Side-chain swaps in a nanobody against an IrrE N-terminal-like protein

The target, an IrrE N-terminal-like domain-containing protein from Tissierellia, possibly one domain of it: MENIKINRIIKTIYKKYGTNPFEICKEKDILLQFIDMPFTLKGYTTTKYRTKIIFLNSKNTEFENEFTCLHELGHIFLKHQDNILFNQTCTLHNNIKEETEANFFATSMILKNMIYPHLLN

The starting nanobody, numbered sequentially rather than by an antibody scheme: QVQLVESGGGLVQPGGSLRLSCAASGFTLNNYNMYWVRQAPGKGPEWLSHMYGGIDYKKYTDSVKGRFTISRDNAKNTLYLQMNSLKPDDTAVYYCVARKLFQPGIYYWGQGTQVTVSS

Co-folded model of the target and the binder:
Amino acid sequence: MENIKINRIIKTIYKKYGTNPFEICKEKDILLQFIDMPFTLKGYTTTKYRTKIIFLNSKNTEFENEFTCLHELGHIFLKHQDNILFNQTCTLHNNIKEETEANFFATSMILKNMIYPHLLN
Amino acid sequence: QVQLVESGGGLVQPGGSLRLSCAASGFTLNNYNMYWVRQAPGKGPEWLSHMYGGIDYKKYTDSVKGRFTISRDNAKNTLYLQMNSLKPDDTAVYYCVARKLFQPGIYYWGQGTQVTVSS
């Protein structure tokens, strides 16, 4: 997906729902679960009965969960594959592009939070 | 400017209860991670409880699980700590602490409120 198109999606989301990933999950009816995982795995997204579920590792730091939730929301809003584990080390070539786009989504949302705090109050 | 003002501390008998309040100003609670931290005389700080901004997910240290409850009222922009079954070991200064979403390492502290559990 081209960066211009991704930026348009990001703008639509932050204008409508803000930048807080946990509020976005609530507003979009995305289930959020904190579960124990191996320490290297940060989270993943799955779909069950047409409902999106984001799993976050209960061992993550608070910041890691904030970032990982945004990363997983990137997959959801950019229509990426489900069940791709987010971790420190492992990537397939077709997953590299989707992981890069999800990270771009997450970092762009963080940047919007920093630049436009008055719009989100 | 971020400001946190704790209240509700005092002297209580063992087995008693107190409810601490933390009135926040300069920010919306939903956009911050909120914590309760205590420091007993001669001890280091103990991070008791945490809430993420925007969800009802609460964490507790083992020493207070089942006795203390963190909560918030977004309409009043106020964080609470309900403390039940208090023990002399709970005697400490209790602090409300906030960390803005996405900003690790930057913590805002209230002035603290004294809790004393004694016969």

The site combined target helices, carrying hydrophobic residues and the acidic Glu23, Glu62 and Glu66, with neighboring strands and loops. In the nanobody's CDR1, Asn30 hydrogen-bonded to target Asn20 and Glu23. In CDR2, Tyr52, Ile55 and Tyr57 covered target Phe22, Leu32 and Phe34. In CDR3, Arg99 formed a salt bridge with target Glu66, while Phe102 lay against target Pro21, Leu70 and Ile110. All structures and binding effects here were computed, not measured.

The first design, R99Y+L101S, gave a large predicted loss against the start. No reliable complex could be modelled. Tyrosine lacks the charge that paired Arg99 with target Glu66, and serine offers little of the surface that Leu101 had laid against target Asn20 and Glu66. Either swap could have been responsible.

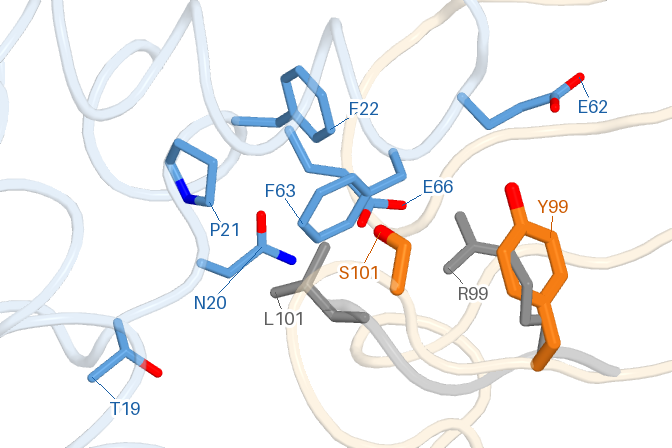
R99Y+L101S overlaid on the earlier pose near target Asn20 and Glu66, with old side chains gray, new ones orange and target residues blue. The close-ups each come from a single predicted structure, whose polar contacts are dashed; only those that persist from model to model count as bonds in the text.

K59R+L101M brought a predicted gain and became the best design so far. Lys59 had only grazed target Ser58, whereas arginine hydrogen-bonded to its backbone. Met101 kept leucine's contacts and added target Pro21 and Phe22, plausibly because its longer, flexible chain reached farther. The two contributions could not be separated.

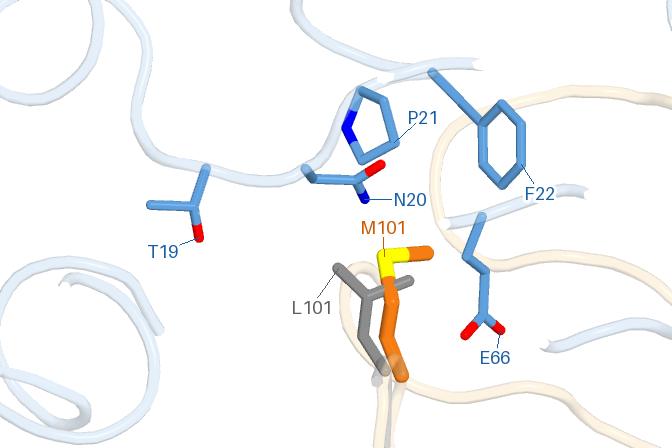
L101M beside target Asn20, Pro21, Phe22 and Glu66.

I55V+P104F was predicted to be harmful and was dropped. Val55 touched target Phe22 and Leu32 as isoleucine had, and Phe104 replaced proline against target Phe63. Elsewhere, the nanobody's Asn31 gained a hydrogen bond to target Asn20 and Arg99 reached target Phe63, so the contacts did not explain the loss.

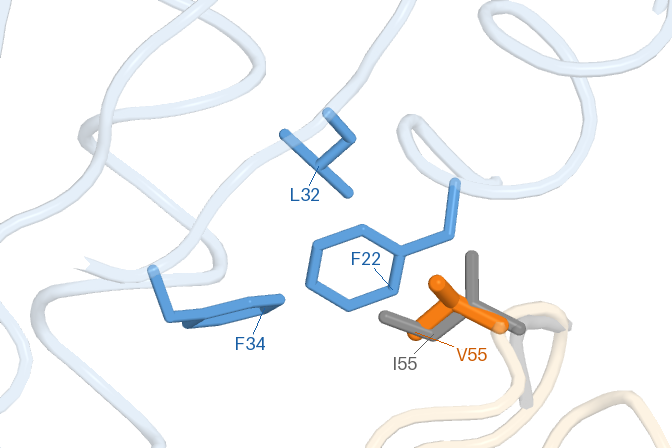
I55V beside target Phe22, Leu32 and Phe34.

With Y35D+G54K+R99K came a large predicted loss. The binding mode was too uncertain to read. Tyr35 had rested on target Glu62, which an aspartate might repel, and Gly54 had skirted target Asn20, Phe22 and Glu23. Lysine at 99 preserved the charge facing target Glu66, but not arginine's broad hydrogen-bonding group.

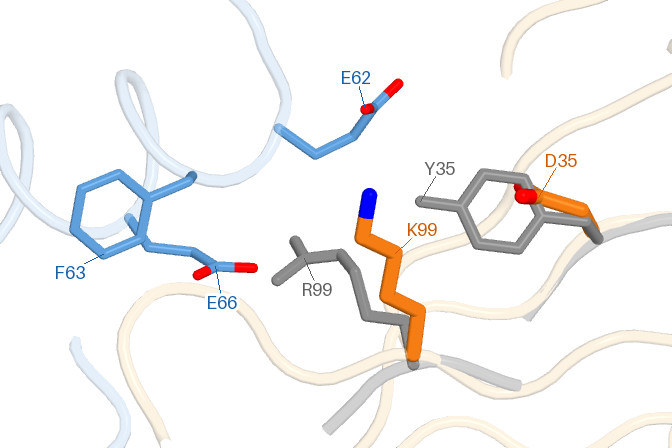
Y35D and R99K overlaid on the earlier pose near target Glu62, Phe63 and Glu66.

G53D+I55V was also predicted to be very harmful. It yielded no dependable pose. Gly53 had lain just beside target Asn20 and Phe22, where aspartate may have been too bulky or awkwardly charged. Valine shortened the side chain facing target Phe22 and Leu32.

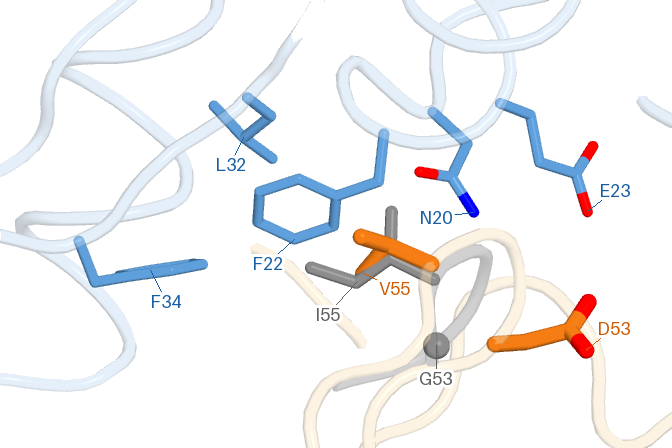
G53D and I55V near target Asn20, Phe22, Glu23 and Leu32.

N30S+I55S+R59K left predicted binding about the same, and the best design so far stayed in place. Ser30 lost the hydrogen bonds to target Asn20 and Glu23, Ser55 kept target Phe22 but not Leu32, and Lys59 gave up the bond to target Ser58. Those contacts were apparently dispensable here.

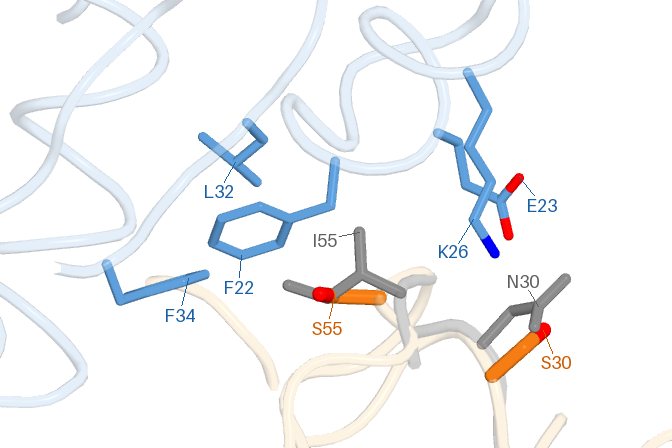
N30S and I55S near target Phe22, Glu23 and Leu32.

For G54H+R59E, the outcome was a large predicted loss. The model found no convincing placement. Histidine put a ring where Gly54 had only brushed the target, and glutamate could not donate Arg59's hydrogen bond to the backbone of target Ser58. Since that bond had seemed expendable, the new ring or the negative charge were likelier causes.

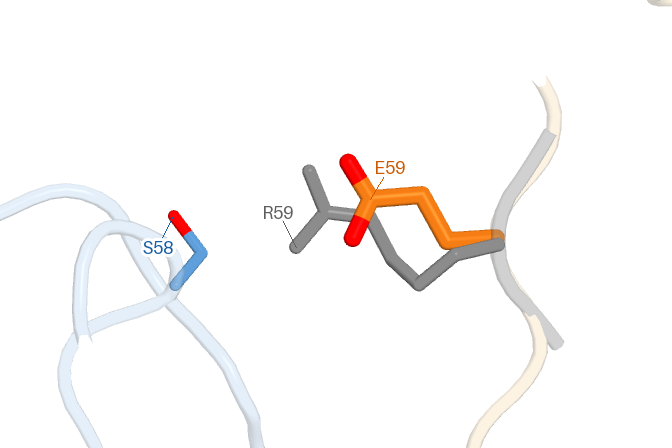
R59E overlaid on the earlier pose beside target Ser58.

N30H+F102L was predicted to be helpful, and both swaps were carried forward. His30 lost asparagine's backbone bond to target Asn20, but still hydrogen-bonded to target Glu23 and now packed against it too. Leu102 retained phenylalanine's contacts, including the backbone bond to target Glu66, and added target Thr19. Meanwhile, Met101 gained a backbone bond to target Asn113, suggesting that leucine let CDR3 settle more closely.

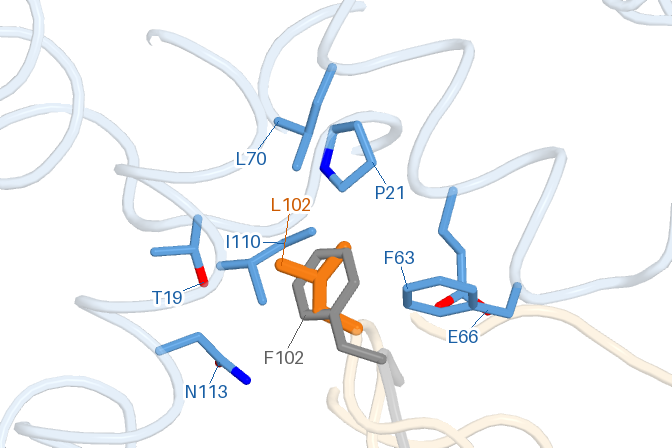
F102L among target Thr19, Pro21, Glu66, Leu70, Ile110 and Asn113.

Against this new reference, T28A+I55V+P104F produced a predicted loss. Position 28 made no lasting target contact with either side chain. Val55 added target Phe34 to its Phe22 contact, and Phe104 stayed against target Phe63. Nothing in these contacts accounted for the decline.

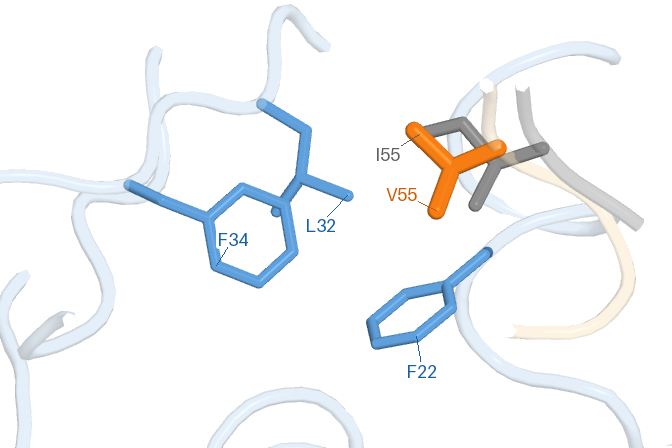
I55V against target Phe22 and Phe34, with Leu32 nearby.

H30D+G54A+Y57I was predicted to be strongly harmful. Asp30 regained a backbone bond to target Asn20, but placed a negative charge near target Glu23, where histidine had made a hydrogen bond. Repulsion was a plausible cause. Ala54 kept glycine's backbone bond to target Lys26 and added packing on Glu23, while Ile57 still met target Phe34. Elsewhere, Gly53 lost its bond to target Asn20.

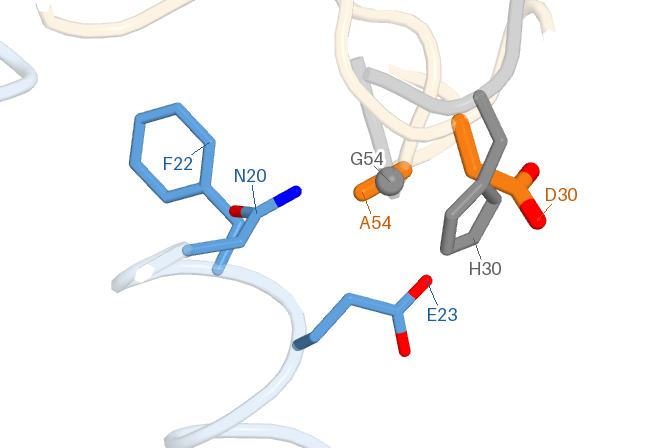
H30D and G54A near target Asn20, Phe22 and Glu23.

Y52I+I55T+R99K resulted in a large predicted loss. No trustworthy complex emerged. Tyr52 had spanned target Phe22, Phe34, Glu62 and Glu66 while hydrogen-bonding to Asn65, and isoleucine has neither its ring nor its hydroxyl. Threonine added polarity beside target Phe22, though serine had been tolerated there, and lysine again displaced the arginine paired with target Glu66.

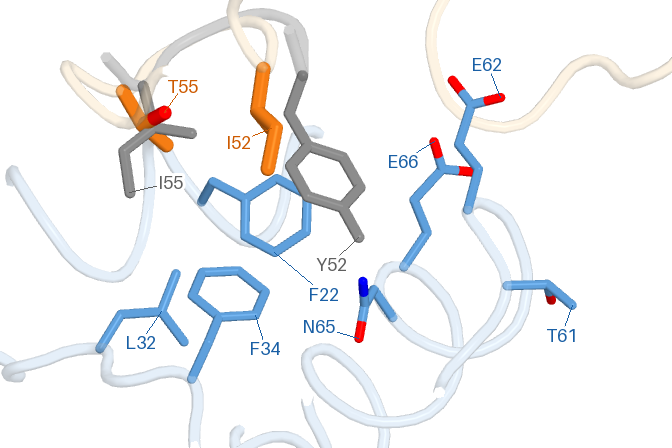
Y52I and I55T near target Phe22, Phe34, Glu62, Asn65 and Glu66.

I55V+P104F, now made on the design carrying His30 and Leu102, again gave a predicted loss. Position 55 still touched target Phe22, and position 104 still touched target Phe63. One possibility, invisible in the contacts, was that proline's rigid ring had helped hold CDR3 in shape.

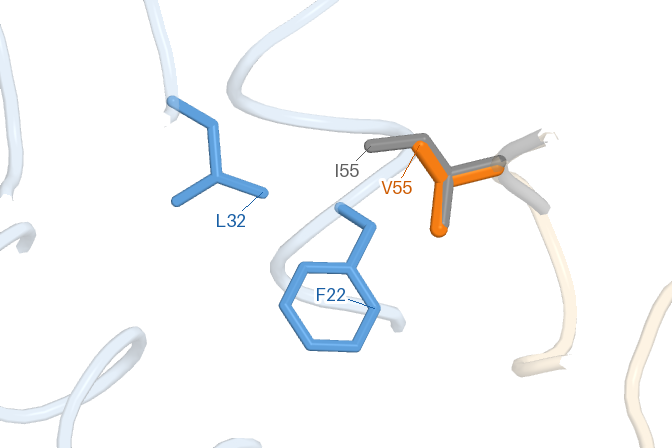
I55V beside target Phe22 and Leu32.

L29F+P104F led to a large predicted loss. Neither leucine nor phenylalanine at 29 touched the target consistently, but neighboring His30 lost its hydrogen bond to target Glu23, perhaps through a shift in CDR1. Phe104 again found no partner beyond target Phe63.

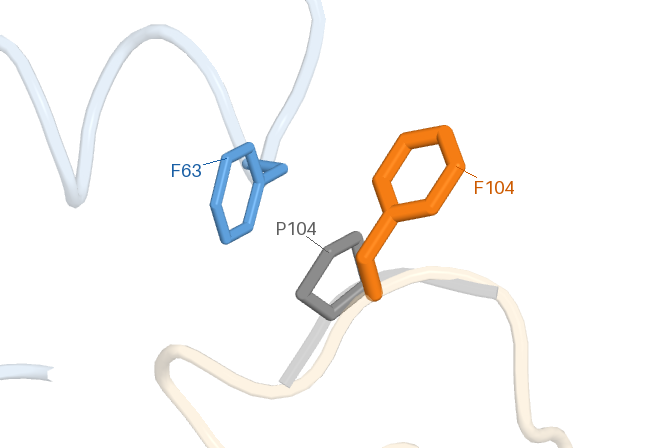
P104F against target Phe63.

L29F+G54L+I55V gave a predicted gain and took over as the best design so far. Leu54 traded glycine's backbone bond to target Lys26 for packing on target Phe22 and Glu23, and Val55 reached target Leu32 and Phe34 as well as Phe22. Together they plausibly covered this hydrophobic patch better, while Phe29 made no steady target contact. Asn31 gained a hydrogen bond to target Asn20, and Asn33 and Tyr35 gained bonds to target Glu62. Both L29F and I55V had appeared in losing designs, so a shared outcome need not condemn each swap.

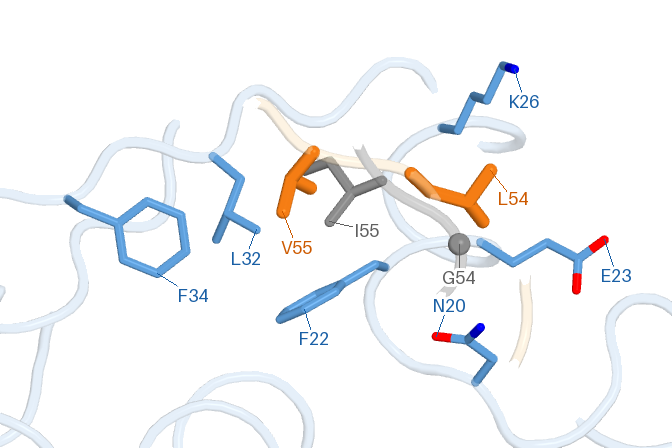
G54L and I55V near target Phe22, Glu23, Leu32 and Phe34.

Y52F+L54F was predicted to be very harmful. Without tyrosine's hydroxyl, Phe52 still packed on the target but lost the hydrogen bonds to target Glu62, Asn65 and Glu66. Phe54 extended leucine's contacts to target Lys26, yet His30 lost its bond to target Glu23, and Asn33 and Arg99 lost their links to target Glu62. The missing hydroxyl or the larger ring may have unsettled this polar network.

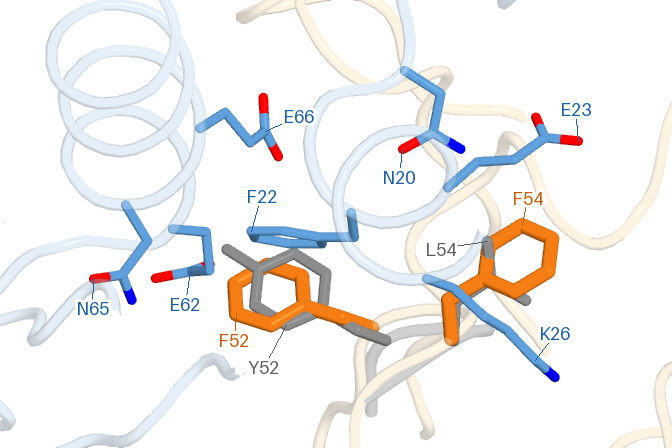
Y52F and L54F near target Phe22, Glu23, Lys26, Glu62, Asn65 and Glu66.

G26K+L102F+Y108Q ended in a large predicted loss. The nanobody's Gly26 had only skimmed target Asn121, and neither its replacement nor either residue at 108 held a steady contact. Restoring Phe102 removed the contact with target Thr19 and Met101's backbone bond to target Asn113. This mirrored the earlier leucine swap and suggested that leucine fit better, although the other swaps may have contributed.

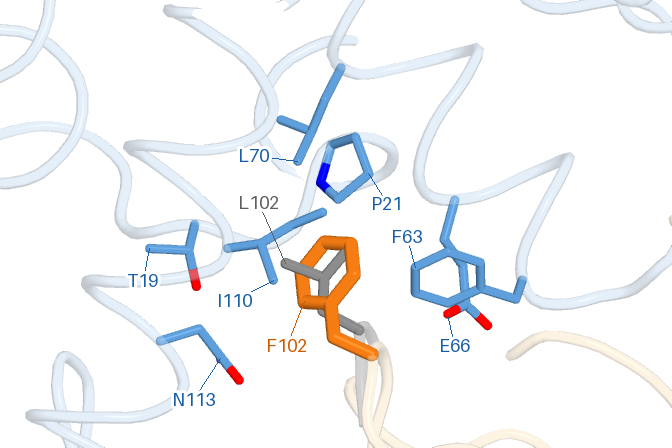
L102F among target Thr19, Pro21, Glu66, Leu70, Ile110 and Asn113.

The best design overall carried L29F+N30H+G54L+I55V+K59R+L101M+F102L, with a large predicted gain over the start and a confidently modelled interface.

Its sequence: QVQLVESGGGLVQPGGSLRLSCAASGFTFHNYNMYWVRQAPGKGPEWLSHMYGLVDYKRYTDSVKGRFTISRDNAKNTLYLQMNSLKPDDTAVYYCVARKMLQPGIYYWGQGTQVTVSS

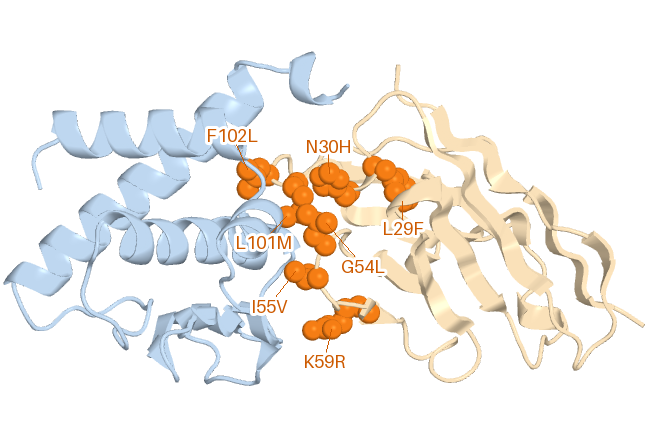
The final complex, with the target pale blue, the nanobody pale orange and the side chains changed from the start as orange spheres.

The predictions favored hydrophobic side chains of moderate size on either side of a polar center. In CDR2, that meant Leu54 and Val55 over the target patch of Phe22, Leu32 and Phe34, with Tyr57 alongside. In CDR3, it meant a flexible Met101 against target Pro21 and Phe22, Leu102 against target Leu70 and Ile110, and Pro104 against target Phe63. At the center, target Glu62 and Glu66 were best matched by Arg99's positive charge and Tyr52's ring and hydroxyl, with Asn33, Tyr35 and His50 also hydrogen-bonding to Glu62. His30 and Asn31 supplied polar partners for target Glu23 and Asn20.

The predictions disfavored designs that replaced Tyr52, Arg99 or Pro104, introduced acidic residues at 30, 35, 53 or 59, or put lysine, histidine or phenylalanine at 54. Alanine at 54 and serine at 101 also appeared only in losing designs. Because every swap came with others, these preferences describe combinations more firmly than single residues.